Designing a minibinder for a JAB domain-containing protein

The target is a JAB domain-containing protein from Bacillaceae, or possibly one domain of it.

Target sequence: MIFLSNNNGKLKISDHALQTMLGYRQIGKKDLEAGGILVGRWILDSNDVVVDDVSTPMPNDIRKRCFFKRNQKEHQQFLLQKWIESNGTQNYLGEWHTHPEPSPTPSPHDRKEWKRIIKEITGVDRLFFIIVGTEKIKAWEVSSLNGKIITLTLMERS

Starting binder: MLKVDVEIVEETPDKIILRVKQDPTAKAKFVFRDGEFVMVQFTSKNPENAKEYWDGFYKFIDENFN

Folding the sequences together gives this model.
Amino acid sequence: MIFLSNNNGKLKISDHALQTMLGYRQIGKKDLEAGGILVGRWILDSNDVVVDDVSTPMPNDIRKRCFFKRNQKEHQQFLLQKWIESNGTQNYLGEWHTHPEPSPTPSPHDRKEWKRIIKEITGVDRLFFIIVGTEKIKAWEVSSLNGKIITLTLMERS
Amino acid sequence: MLKVDVEIVEETPDKIILRVKQDPTAKAKFVFRDGEFVMVQFTSKNPENAKEYWDGFYKFIDENFN
């Protein structure tokens, strides 16, 4: 699954990361919101980005039907492990979560959180955010320069 | 056993930036959230000691701030 980024680059979601997130779709009426972090690679000499892996719900996460708050320490430990295992090549790329509607849109809370996150993280030009609906997956990019949230365009599947 | 000697680079009511004295490339940023300081960013050029640095940063925060 590939999205067009604002800077003529591509955001590629690996099959592994995609299948992991799809397994958490809120198909049942009692299914709780799920989420985690995006981990992967900034491609050298390119504007392309690959999401290699995602974290998943952890014991101390707060999960409700329409609310997900990841435990910061537990998901940061996942990131640390991926960074060590990859010898420093897999990094934090942003976050994902699920919505119970077919075609997801970010809530006011989601937008506020994304702008907070891009201000907290230094040394990156942008972050990516994915929302997994029951039928569609959508992606956004947030610039560290101006905090602008841009909807990414899904490319045709290969 | 690696001795992790932590120093404060920046401190405000809402933010603490720590560094390892023996490896100045290793830094962590903590923010105050939900009644405690939590790590929001860890950077280092040396993956081989990253777990010890992580543990040292949290130990320092828990003993002095949380």

All structures and outcomes here are computed predictions, and none has been tested by experiment.

A basic question to begin: what do Q41T and S44A together do to affinity? Prediction: they reduce it sharply, and the starting design remains the running best. The binder's Gln41, on strand 4, rests against target Ile121 and hydrogen bonds to Thr122, while its loop residue Ser44 touches target Trp83. The variant has no reliable placement, and this round cannot separate the two swaps.

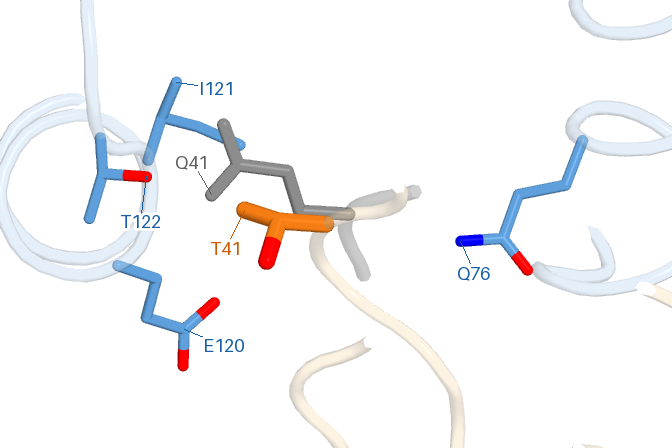
Q41T, with the old side chain gray, the new one orange, and target Gln76, Glu120, Ile121 and Thr122 blue. These views use one predicted model apiece and draw its polar contacts as dashes; the text goes by what most predictions agree on, which may be fewer bonds.

Suppose we pair S44A with K51Q. Is that worth it? Prediction: probably yes, binding improves, and both swaps enter the running best. Ala44 still touches target Trp83. On the binder's helix, Lys51 only grazes target Leu80 and Ile84, whereas Gln51 hydrogen bonds to target Gln81. Binder Pro47 also gains contact with target Ile84. Neither swap can claim the credit alone.

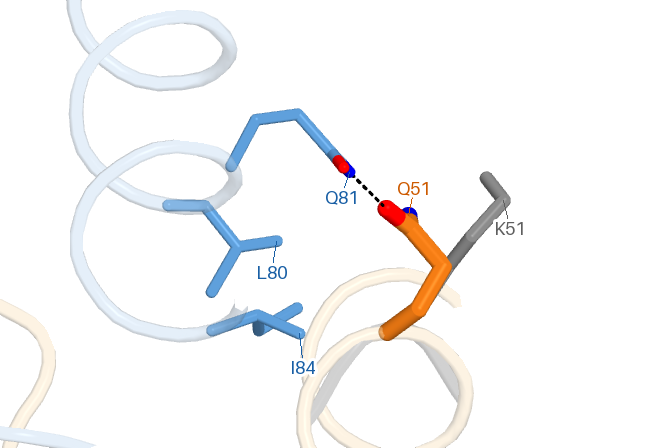
K51Q beside target Leu80, Gln81 and Ile84.

Is A44S with F57M an upgrade or a downgrade for binding? Prediction: a sideways move, so neither is kept. Binder position 44 touches target Trp83 either way, and helix position 57 makes no lasting contact. The Gln51 hydrogen bond and some packing by binder Phe42 and Pro47 disappear, suggesting that those particular contacts are dispensable.

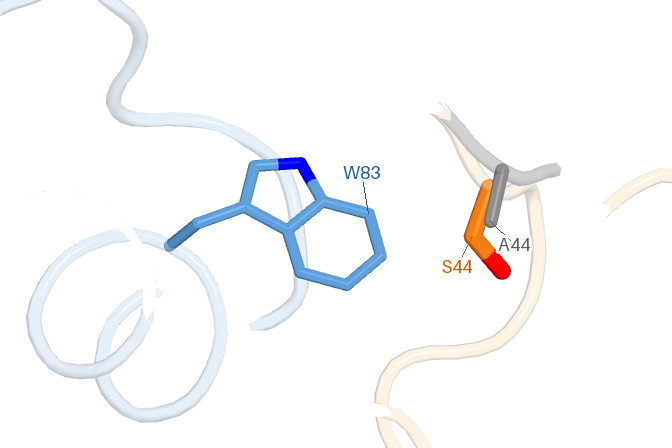
A44S beside target Trp83.

Would a variant with F42R and Y58Q outcompete the running best? Prediction: no, it would plausibly lose badly. The binder's Phe42, on strand 4, lies against target Leu80 and Trp83, and its helix residue Tyr58 against target Lys73. No dependable complex emerges. Putting a charge on that hydrophobic patch is a likely cost, though both rings go at once.

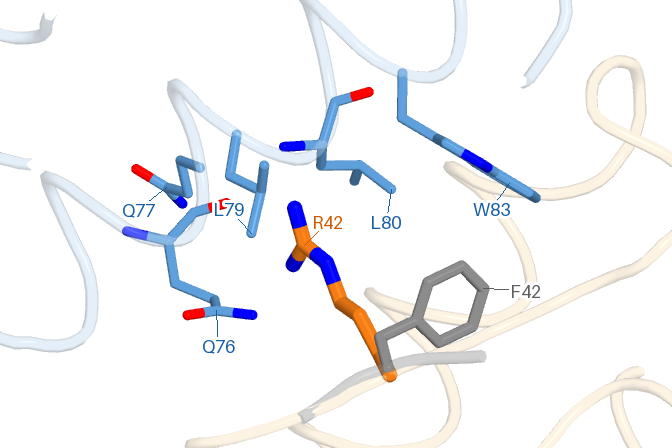
F42R laid onto the earlier design's pose, near target Gln76, Gln77, Leu79, Leu80 and Trp83.

What does V38Q do to affinity? Prediction: it leaves it about the same, and Val38 stays. Either side chain at this strand 4 position leans on target Gln72, so a polar residue seems acceptable. Binder Gln51 again loses its bond to target Gln81 without evident cost.

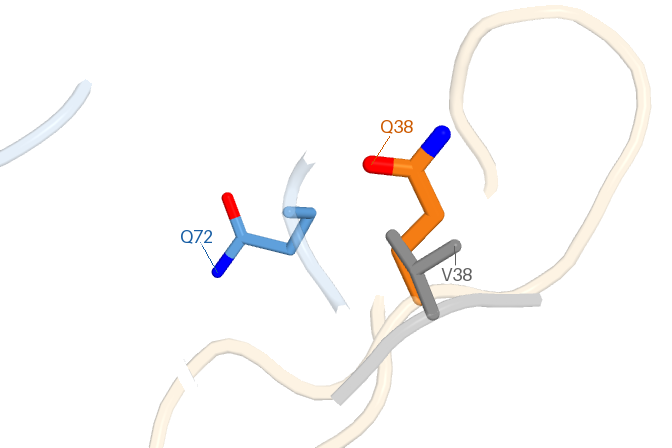
V38Q beside target Gln72.

How about Y58F: is it worth making? Prediction: not for binding, as no change is expected, and Tyr58 stays. Phenylalanine lies against target Lys73 just as tyrosine does, which suggests that the hydroxyl adds little.

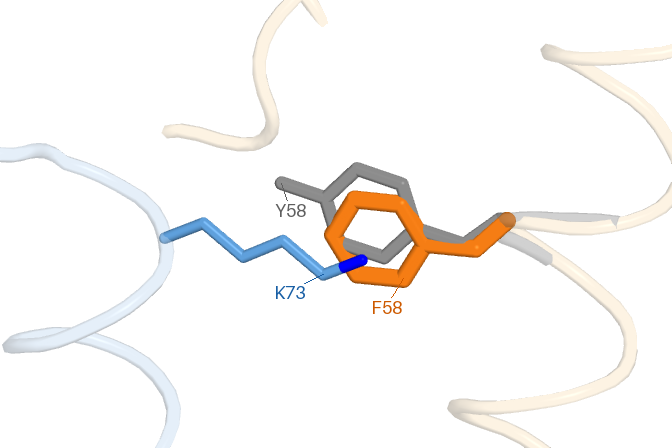
Y58F beside target Lys73.

Do D34Y and Q41W make an upgrade or a downgrade? Prediction: a large downgrade in binding, and both are dropped. The binder's loop residue Asp34 forms a salt bridge with target Lys69, which neutral tyrosine cannot do, and tryptophan replaces the amide beside target Thr122. Either loss could matter, but the variant's position is too uncertain to read new contacts.

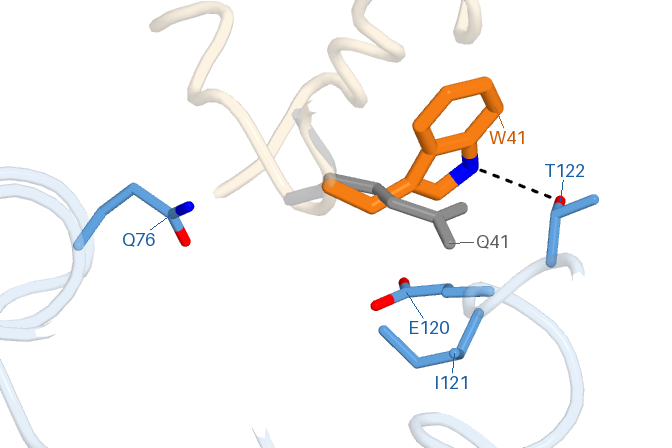
Q41W among target Gln76, Glu120, Ile121 and Thr122.

Would P47H beat the running best to the target? Prediction: no, it would plausibly lose by a wide margin. The binder's loop residue Pro47 nestles against target Trp83, Ile84 and Asn87. Histidine gives up Ile84 but reaches target Gly88 and hydrogen bonds to its backbone, while binder Gln51 loses its bond. Perhaps the larger ring fits poorly, though the contacts hardly explain so large a fall.

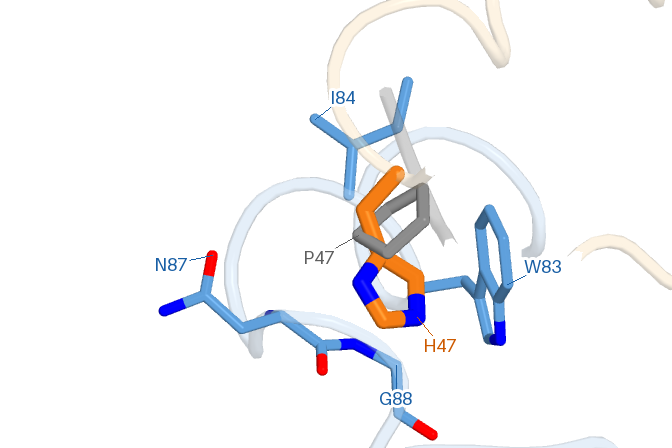
P47H near target Trp83, Ile84, Asn87 and Gly88.

And what does P47T do to affinity? Prediction: it raises it, and Thr47 joins the running best. Threonine keeps contact with target Trp83, Ile84 and Asn87 and adds a hydrogen bond to Asn87. Its compact shape, carrying both a methyl and a hydroxyl, probably suits this boundary between greasy and polar surface. Elsewhere, binder Met39 gains contact with target Gln76, and binder Ala44 leaves target Trp83.

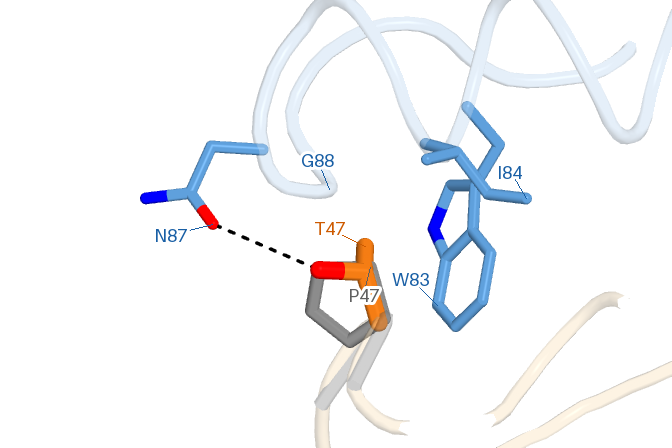
P47T near target Trp83, Ile84, Asn87 and Gly88.

Consider V40K with T47F. Worth it? Prediction: probably not, since binding falls steeply. The binder's Val40, on strand 4, only brushes target Gln72, Gln76, Glu120 and Ile121. Lysine brings length and charge there, while phenylalanine cannot reproduce threonine's side-chain bonding near target Asn87. With no trustworthy placement, either remains a suspect.

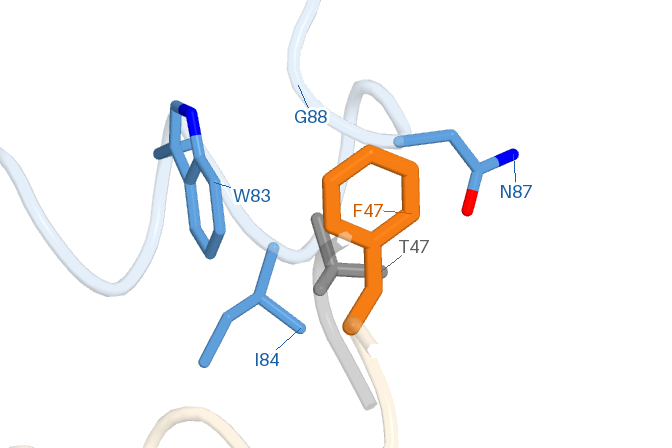
T47F near target Trp83, Ile84, Asn87 and Gly88.

Is V40D with Y58F a step up or down for binding? Prediction: a long step down, with no convincing bound arrangement. Y58F alone is neutral in an earlier round, so suspicion falls on Asp40. Although valine scarcely meets the target, a carboxylate in its place might be repelled by target Glu120 or poorly solvated.

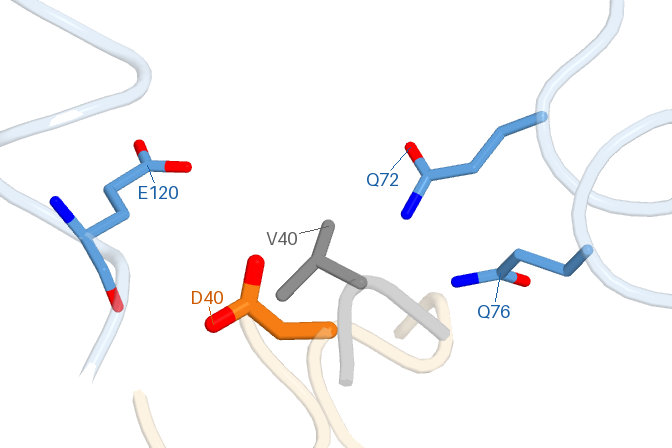
V40D near target Gln72, Gln76 and Glu120.

Would T47I with A50D outcompete the running best? Prediction: no, it would plausibly fall far behind, and its placement is unresolved. The binder's helix residue Ala50 sits against target Trp83 and Ile84, probably an unfriendly place for a charge. Isoleucine also removes the hydroxyl beside target Asn87, so the blame cannot be assigned.

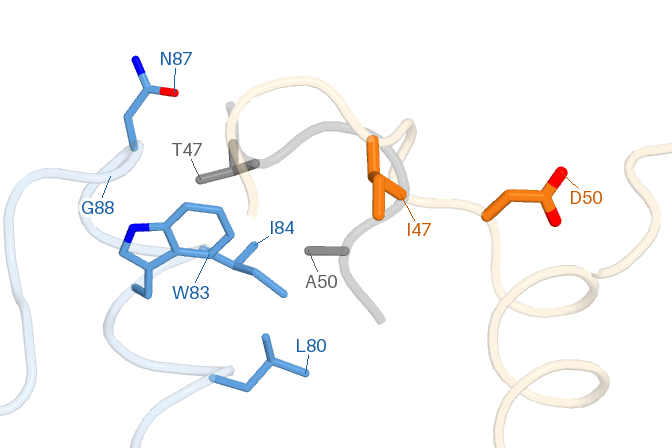
T47I and A50D laid onto the earlier design's pose, near target Leu80, Trp83, Ile84, Asn87 and Gly88.

What happens to affinity with V38A? Prediction: very little, and the swap is not kept. Alanine still touches target Gln72, as valine and glutamine do, so this binder position appears undemanding.

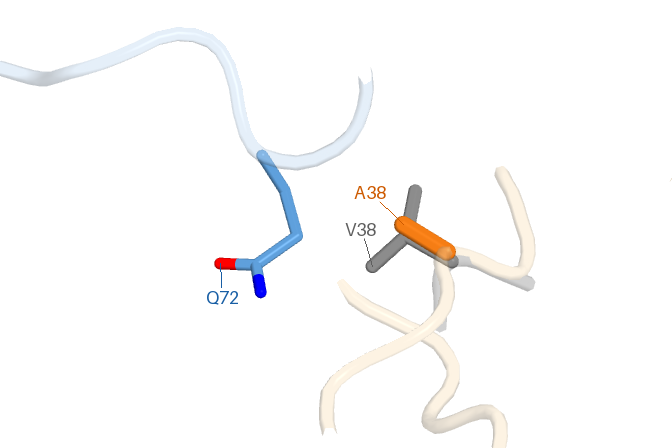
V38A beside target Gln72.

Are Q41W and W54T worth making together? Prediction: probably not, as binding falls. Binder Trp41 keeps target Ile121 but trades the bonds to Thr122 for one to the Glu120 backbone, and binder Val40 gains contact with Glu120. On the binder's helix, Trp54 spans target Lys73, Gln77 and Leu80, whereas threonine reaches only Leu80. The new contacts apparently fail to repay the losses.

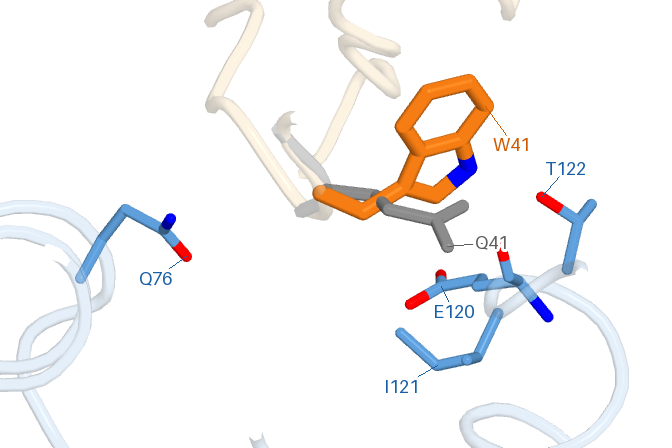
Q41W among target Gln76, Glu120, Ile121 and Thr122.

Upgrade or downgrade: T47F with A50V? Prediction: a severe downgrade in binding, with no reliable fit to inspect. Binder Thr47 and Ala50 both meet target Trp83 and Ile84, and both swaps add bulk. Crowding is a reasonable guess, though neither is tested alone.

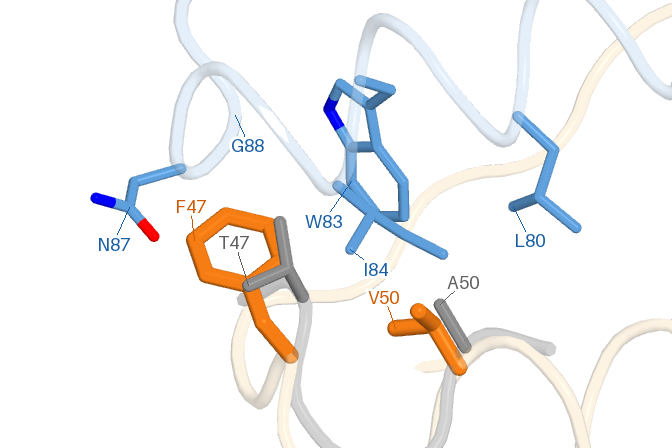
T47F and A50V near target Leu80, Trp83, Ile84, Asn87 and Gly88.

Could R33E with W54H win the target from the running best? Prediction: no, it would plausibly lose heavily. The binder's Arg33, on strand 3, hydrogen bonds to target Gln72 and pairs with Glu120, despite the like charge of target Arg116 nearby. Glutamate pairs with target Lys69 instead. Binder His54 retains only target Leu80, while binder Val40 gains target Gln72 and Glu120. Losing arginine's partners, tryptophan's broad face, or both may be responsible.

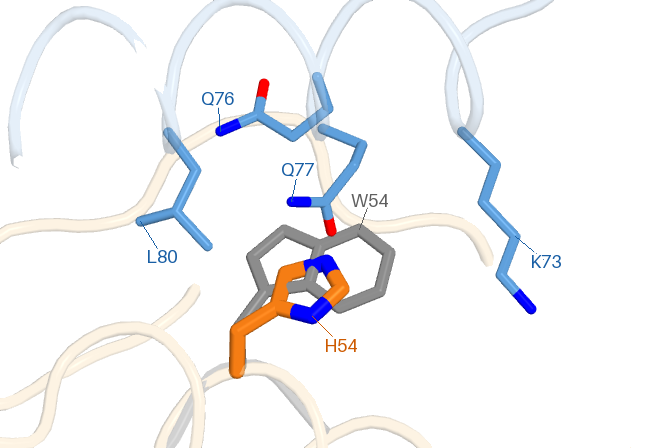
W54H near target Lys73, Gln76, Gln77 and Leu80.

What does Q41T by itself do to affinity? Prediction: it reduces it, and Gln41 stays. Threonine still touches target Ile121 but makes no hydrogen bond to Thr122, probably because it is too short. Here the cost belongs to a single swap, which argues that glutamine's reach and amide matter.

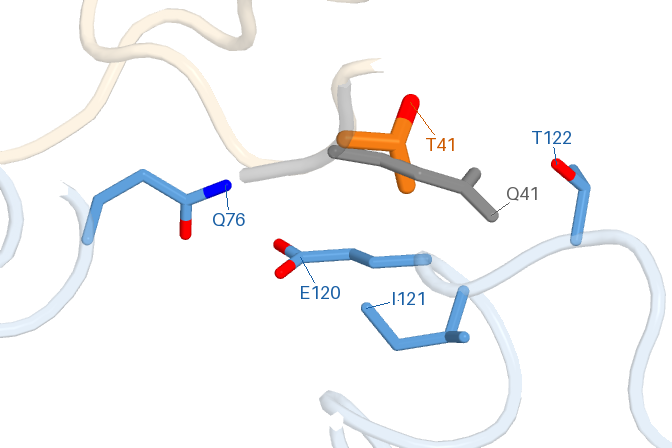
Q41T among target Gln76, Glu120, Ile121 and Thr122.

The best design overall comes from round nine and carries S44A, P47T and K51Q. It is predicted to bind far better than the start, with a confidently modelled interface.

Final binder: MLKVDVEIVEETPDKIILRVKQDPTAKAKFVFRDGEFVMVQFTAKNTENAQEYWDGFYKFIDENFN

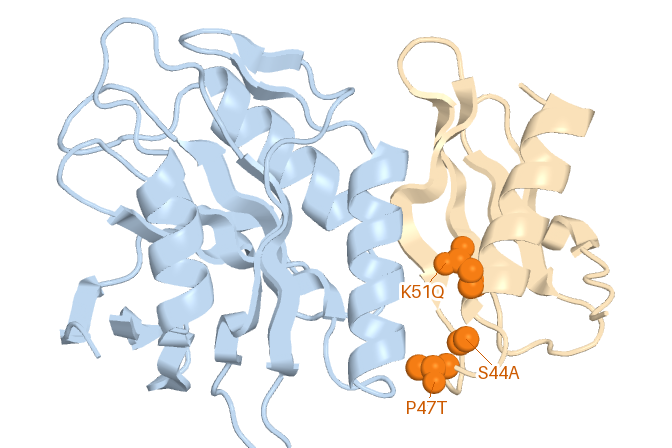
The final complex, with the target pale blue, the binder pale orange, and the side chains changed by S44A, P47T and K51Q as orange spheres.

So what does this target want from a binder? The predictions favor hydrophobic cover for target Leu80, Trp83 and Ile84, supplied by large aromatics at binder positions 42 and 54 and a small alanine at 50, though those positions are only changed in pairs of swaps. Single swaps give firmer support to a compact threonine at binder position 47, bonding to target Asn87, and a glutamine at 41, reaching target Thr122.

Around these, the favored design keeps binder Arg33 and Asp34 opposite target Glu120 and Lys69. Its Gln51 bonds to target Gln77 in the final model, so the earlier bond to Gln81 looks optional. Binder positions 38 and 44 tolerate the alternatives tried, and 58 accepts tyrosine or phenylalanine. The predictions argue against histidine at 47 and threonine at 41 and, less directly, against charges at 40, 42 or 50, added bulk around 47 and 50, charge reversal at 33, and smaller side chains at 54.